# Side-chain swaps in a minibinder against a RinA-family activator

The target is a RinA-family phage transcriptional activator from Bacillota, possibly a single domain of it.

Target sequence: MNYYKATEKFLYNYKFLKISIENMETELKELEPVGATAINYENEKTGITYKINKTVENEALHIISQKEILKNRIEKTKRLVNRIEKALETLNDSERKIIEKRYFETKQWFEIAYEAKYSEFWCREIKNRAINKLAVALFGVEAIEVEPVAK

Starting binder sequence: MSEIERELDRALEEAKRTAKSPDDFDRMKDEALKEAIKKAKKALREAAASGKASKLDLLAMVQERNRILDNFLDRANAYLMEEREKERRRRGQ

In silico complex, binder last:
């Protein structure tokens, strides 16, 4: 497995994942079209009212199922975001700023070097070190990247 | 890694003594960093190839390399910033 590339994928997707959570939470709120209180006090015994109550009950059960599916997706996405954020805590200030500028703000190396007051060479080396630290934080000690002996 | 640290210490003092300008010092700083990174890669590769170093041993070596490089960079950049400030004041007179 290429842990360096996998780590870059997590970083590129981070902002999309955060936006996805916001959208899914909004969608979750919108899954209350009937309202539980309207269902709760529909208690008529006539045939027409009974049919209406049965239809409303079936719709409520469907909405409950949809809400649980969406809640599970939100929780899975939040756990992934939390994993990325925990990994970012292993970085020092310089490393974090370089990662943010490169992967979250999509800046070019000349911009990053100017803003950080480092050479482009050092900015790229900080990036490489940061990615390797994140890889270990995300995937464990097996992600330590050591150049192989020539084969 | 201690040999790499000693070489960086020597390179820092040589650059302070011989650099013709803050920009020349910055160039010498980057050259020293490139050489240290190259030597650290070699040391890590040899440790991995030996079969005696565990993954945790390799992680510790990487962390020590990072400490050494960070310490060098902090000292070099502090000096560079001070020298650029002195040059700016001279030009301002």
């Amino acid at each position: 497995m290429n842990y360096y590339k996998a780590t870059e994928k997590f970083l590129y997707n981070y902002k999309f994942l955060k936006i996805s959570i916001e959208n899914m939470e909004t969608e979750l709120k919108e899954l209350e079209p009937v309202g539980a209180t309207a269902i709760n006090y529909e208690n008529e015994k006539t045939g027409i009212t009974y049919k209406i109550n049965k239809t409303v009950e079936n719709e409520a059960l469907h909405i409950i199922s949809q809400k649980e599916i969406l809640k599970n997706r939100i929780e899975k996405t939040k756990r992934l975001v939390n994993r990325i954020e925990k990994a970012l805590e292993t970085l020092n200030d310089s490393e974090r700023k370089i990662i943010e500028k490169r992967y979250f703000e999509t800046k070019q190396w000349f911009e990053i070097a100017y803003e950080a007051k480092y050479s482009e060479f050092w900015c790229r080396e900080i990036k490489n070190r940061a990615i390797n630290k994140l890889a270990v934080a995300l995937f464990g000690v097996e992600a330590i990247e050591v150049e192989p002996v020539a084969k | 890694m201690s040999e790499i640290e000693r070489e960086l210490d020597r390179a820092l003092e040589e650059a302070k003594r011989t650099a013709k300008s803050p920009d020349d010092f910055d160039r010498m700083k980057d050259e020293a960093l490139k050489e240290a990174i190259k030597k650290a890669k070699k040391a890590l590769r040899e440790a991995a190839a030996s079969g005696k170093a565990s993954k945790l041993d390799l992680l510790a070596m990487v962390q020590e390399r990072n400490r050494i490089l960070d310490n060098f960079l902090d000292r070099a950049n502090a000096y560079l910033m001070e020298e650029r400030e002195k040059e700016r004041r001279r030009r301002g007179q």

All structures and binding outcomes described here come from prediction, and none has been measured.

## Lys34Phe + Ile37Asn

Predicted binding is reduced relative to the starting design, which remains the reference. On binder helix 2, Phe34 rests against target Phe121 as lysine did. Asn37 replaces isoleucine's packing on target Glu125 with a hydrogen bond and touches Trp122. Binder Asp70 also ends up near target Glu95, and these like charges may contribute to the loss.

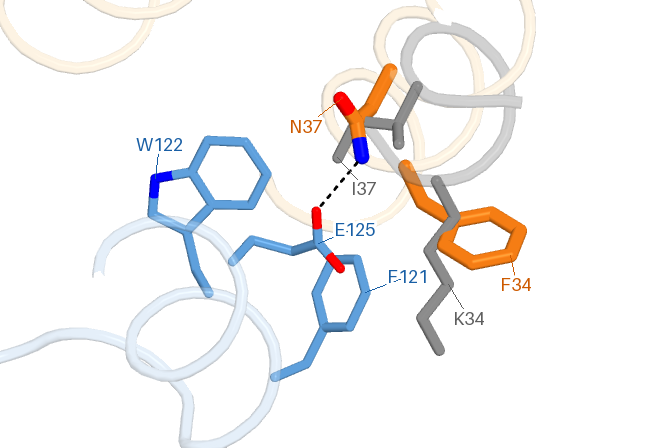
Lys34Phe + Ile37Asn beside target Phe121, Trp122 and Glu125, with old side chains gray, new ones orange and target residues blue. Only one of the repeated predictions is pictured each time, with dashes for its possible hydrogen bonds; some don't hold up in repeat predictions, and the text doesn't count them.

## Ile37Met + Asn77Tyr

This variant is less likely to bind, by the model, and is dropped. Met37 keeps the contact with target Glu125. On helix 3, Tyr77 lies against target Lys117 and Tyr118, whereas asparagine only grazed Tyr118. The contacts do not explain the decline.

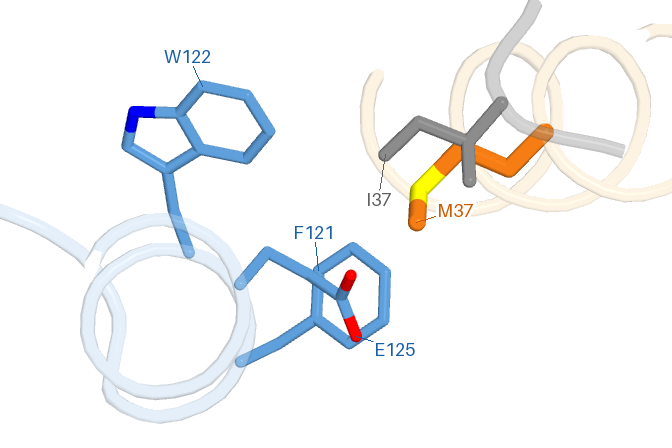
Ile37Met with target Phe121, Trp122 and Glu125.

## Asn66Asp + Asp70Tyr

Predicted affinity is far lower, and the reference stands. Both helix 3 residues originally meet target Arg129, Asn66 by packing and Asp70 through a salt bridge. The variant has no reliable pose, suggesting that a carboxylate one turn away cannot stand in for Asp70, although either swap could be responsible.

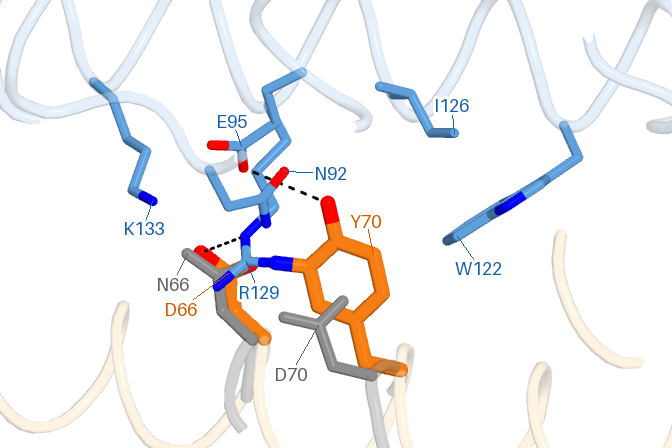
Asn66Asp + Asp70Tyr near target Glu95, Trp122 and Arg129.

## Ile37Phe + Leu73Ile

The pair is inferior by the score and is not kept. Phe37 still meets target Glu125, and Ile73 on helix 3 adds target Tyr118 to leucine's contact with Trp122. Elsewhere, binder Leu58 gains target Val146 while binder Lys55 loses target Val141. These mixed changes point to no clear cause.

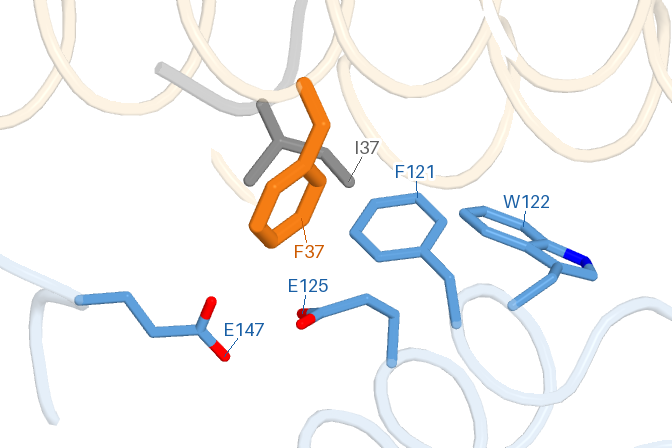
Ile37Phe with target Phe121, Trp122, Glu125 and Glu147.

## Asp30Thr + Leu58Trp

A much weaker binder is expected, so neither swap is retained. In the reference, Asp30 on helix 2 hydrogen-bonds to target Ser119, and Leu58 on helix 3 brushes target Ile144 and Val146. The model cannot place the variant confidently. Threonine may lose the hydrogen bond, or tryptophan may crowd the loop.

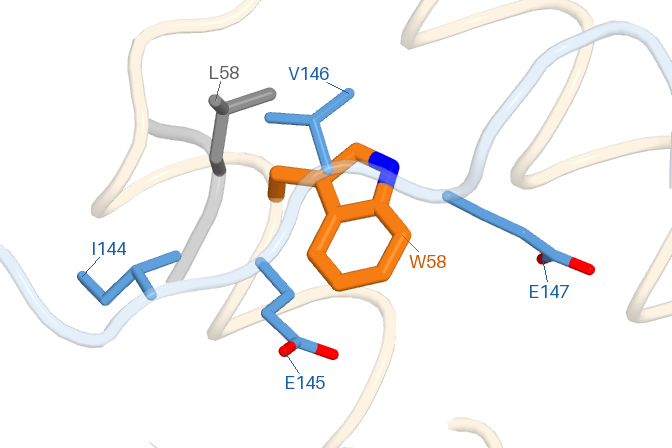
Leu58Trp beside the target loop from Ile144 to Glu147.

## Asp30Gln + Leu59Ile

Predicted binding is sharply reduced, leaving the reference in place and giving no dependable pose. Glutamine is longer than Asp30 and lacks its charge, which may suit target Ser119 poorly. Leu59 on helix 3 only skims target Val136 and Ile144, but a cost from its swap cannot be excluded.

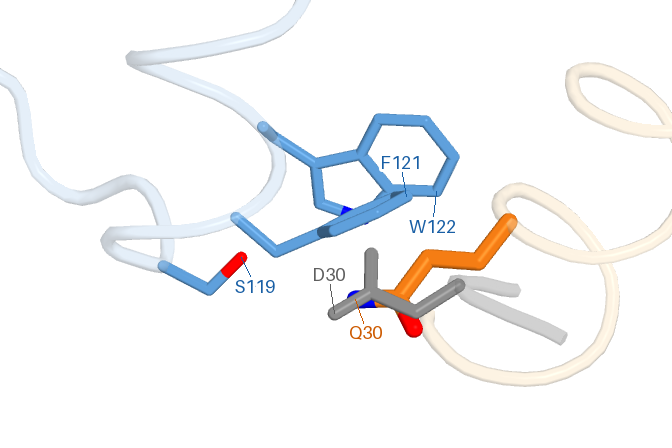
Asp30Gln with target Ser119, Phe121 and Trp122.

## Asp30Ala + Arg45Gln

By the model, this variant is far less likely to bind, and it is discarded with its pose unresolved. Alanine cannot make the side-chain hydrogen bond to target Ser119. Glutamine shortens and neutralizes Arg45, which lies on helix 2 against target Pro148 and Val149. Three sharp declines now involve Asp30, though each includes a second swap.

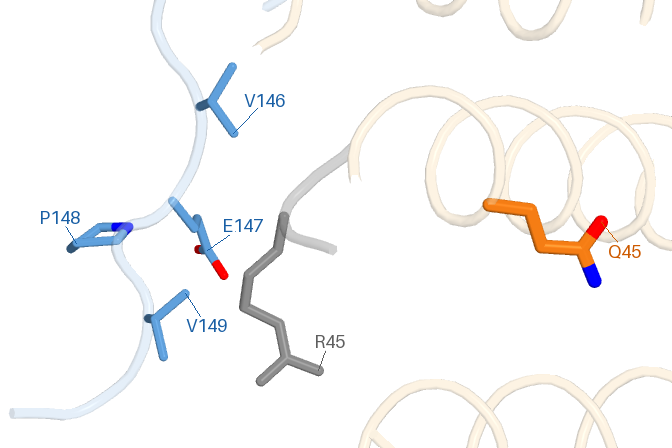
Arg45Gln laid onto the reference pose, beside target Val146, Glu147, Pro148 and Val149.

## Lys41Gln + Val62Ile

Predicted affinity is higher, and this variant becomes the reference. On helix 2, Lys41 just reached target Glu147, while Gln41 lightly touches both Val146 and Glu147. On helix 3, Val62 had no stable contact, but isoleucine's extra carbon grazes target Ile144. A closer fit to this loop is plausible, though such faint contacts explain little.

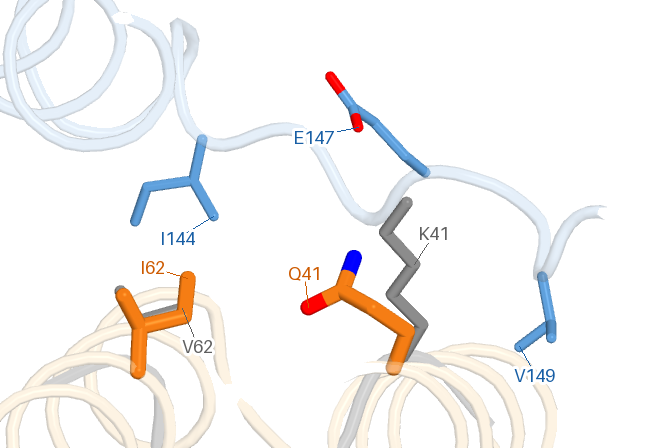
Lys41Gln + Val62Ile with target Ile144, Glu147 and Val149.

## Lys55Met + Leu73Arg

The variant is greatly inferior by the score and is set aside. In the reference, Lys55 on helix 3 rests on target Val141 and Ile144, and Leu73 on target Tyr118 and Trp122. No trustworthy pose remains. Putting a charge into the aromatic patch may be costly, as may losing lysine's charge near the target's acidic tail.

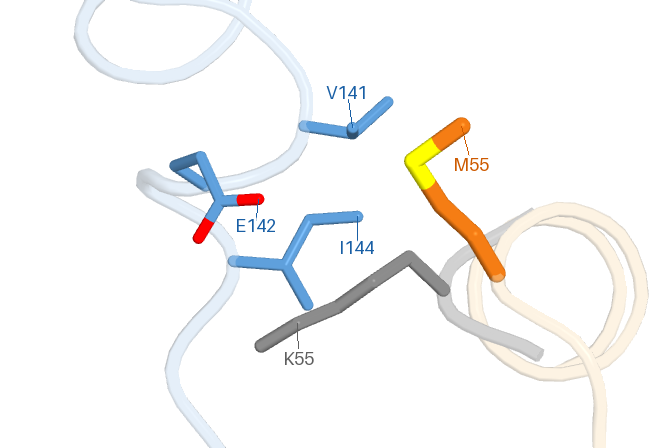
Lys55Met laid onto the reference pose, near target Val141, Glu142 and Ile144.

## Leu44Tyr + Leu56Ile

This pair is expected to give a weaker binder and is not adopted. Leu44 on helix 2 only brushed target Val146, whereas tyrosine packs against Glu145 and Val146 and hydrogen-bonds to the Glu145 backbone. Binder Lys55 gains a hydrogen bond to the target Ile144 backbone, while Ile56 loses leucine's faint contact with target Val141. The added contacts leave the decline unexplained.

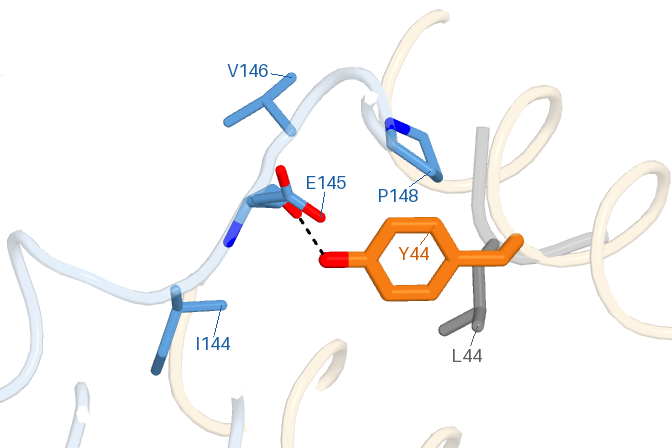
Leu44Tyr with target Ile144, Glu145, Val146 and Pro148.

## Leu33Ala + Asp70Val

Predicted affinity is much lower, and the reference is unchanged. Alanine removes most of the helix 2 side chain that covers target Trp122, and valine cannot form the salt bridge to target Arg129. Either loss could explain why the model finds no convincing pose.

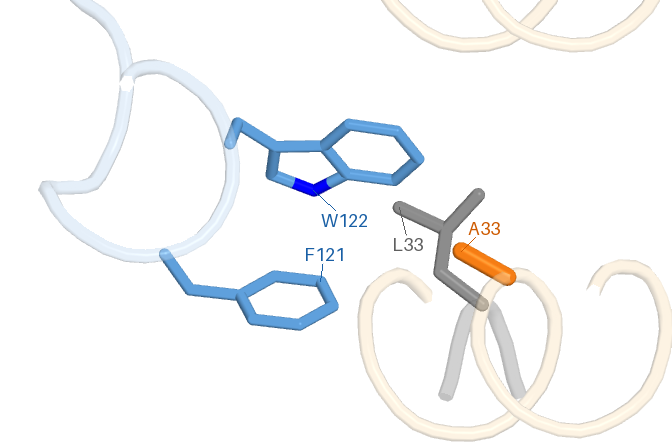
Leu33Ala beside target Phe121 and Trp122.

## Lys34Tyr + Ile37Met

The model rates this variant less likely to bind, so it is dropped. Tyr34 preserves lysine's contact with target Phe121. Met37 gives up isoleucine's packing on target Phe121 and Glu125 and meets Val149 instead, while binder Lys55 gains a hydrogen bond to the target Ile144 backbone. Flexible methionine may fit this site less well than a compact, branched residue.

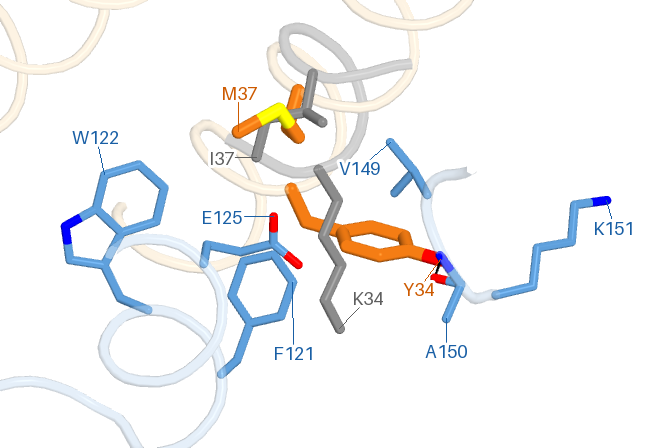
Lys34Tyr + Ile37Met with target Phe121, Trp122, Glu125 and Val149.

## Glu13Ala + Met81Trp

Predicted binding is improved, and both swaps pass into the reference. Position 13 on helix 1 makes no lasting target contact as either residue. On helix 3, Trp81 packs against target Lys117 where methionine had no stable partner, and binder Asn77 gains a hydrogen bond to the Lys117 backbone. An indole ring suits lysine's long aliphatic chain, making Trp81 the likelier contributor, although it is not tested alone.

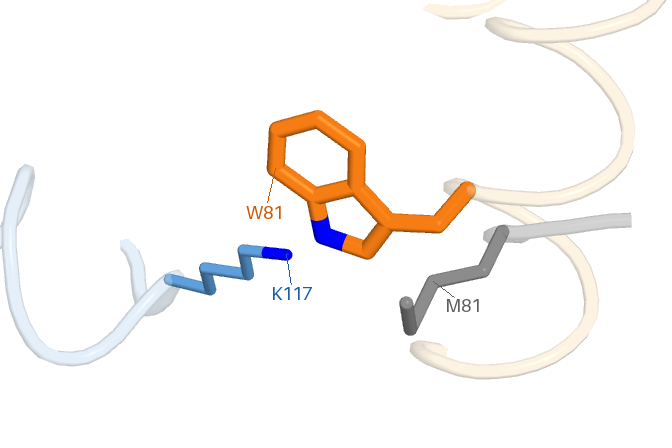
Met81Trp beside target Lys117.

## Arg45Leu + Asn77Ala

This variant is far inferior by the score and is rejected. Leu45 contacts target Val146 in place of arginine's Glu147, and Ala77 loses the hydrogen bond to the target Lys117 backbone. Binder Trp81 and Asp30 also lose their packing on target Lys117 and Phe121, respectively. A new hydrogen bond from binder Lys55 to the target Ile144 backbone apparently cannot offset losses at both ends of the interface.

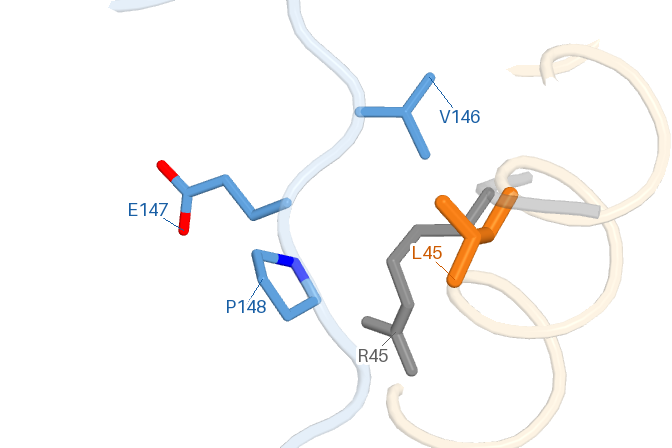
Arg45Leu with target Val146, Glu147 and Pro148.

## Ile37Val + Leu73Tyr

A stronger binder is expected, and this variant becomes the reference. Val37 keeps isoleucine's packing on target Phe121 and Glu125. Tyr73 retains leucine's contacts with target Tyr118 and Trp122 and adds a hydrogen bond to the Ser119 backbone. Binder Trp81 gains one to the target Lys117 backbone, while binder Asp30 loses its contacts with target Ser119 and Phe121. Tyrosine plausibly suits an aromatic patch edged by free backbone groups, but the two swaps are not separated.

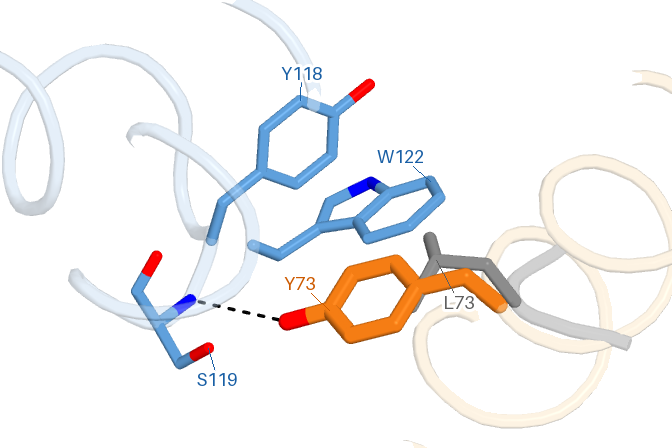
Leu73Tyr with target Tyr118, Ser119 and Trp122.

## The resulting design

The best design carries Glu13Ala + Ile37Val + Lys41Gln + Val62Ile + Leu73Tyr + Met81Trp. Its predicted binding is greatly improved over the start, and its interface is modelled with confidence.

Final binder sequence: MSEIERELDRALAEAKRTAKSPDDFDRMKDEALKEAVKKAQKALREAAASGKASKLDLLAMIQERNRILDNFYDRANAYLWEEREKERRRRGQ

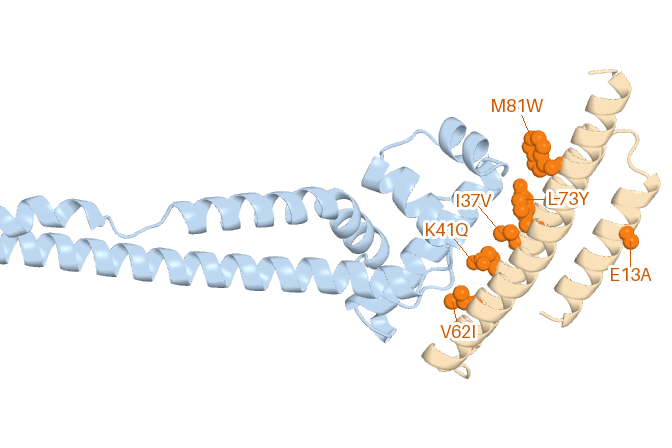
The final complex, with the target pale blue, the binder pale orange and side chains that differ from the start as orange spheres.

## What the target wants from a binder

The predictions favor nonpolar cover for target Phe121 and Trp122, supplied by binder Leu33, Val37, Leu69 and the aliphatic part of Lys34. Position 37 appears to prefer a compact, β-branched side chain. Along the target loop from Lys117 to Ser119, they favor residues that hydrogen-bond to the backbone: binder Asn77 and the aromatic Tyr73 and Trp81, which also pack against it. Target Arg129 is best met by an acid at binder position 70, with Asn66 alongside.

At the other end, target Ile144 and Val146 take aliphatic contacts from binder Leu44, Ala48, Lys55, Leu58 and Leu59. Binder Gln41 hydrogen-bonds to the target Val146 backbone, and binder Arg45 forms a salt bridge with target Glu147.

Because every swap is tested in a pair, the cautions are provisional. The predictions disfavor replacing Asp70 or Arg45, trimming Leu33 or Asn77, placing arginine at 73, and putting large aromatics at 34, 37, 44, 58 or 77. They also favor keeping Asp30, even though its target contacts are absent from the final model.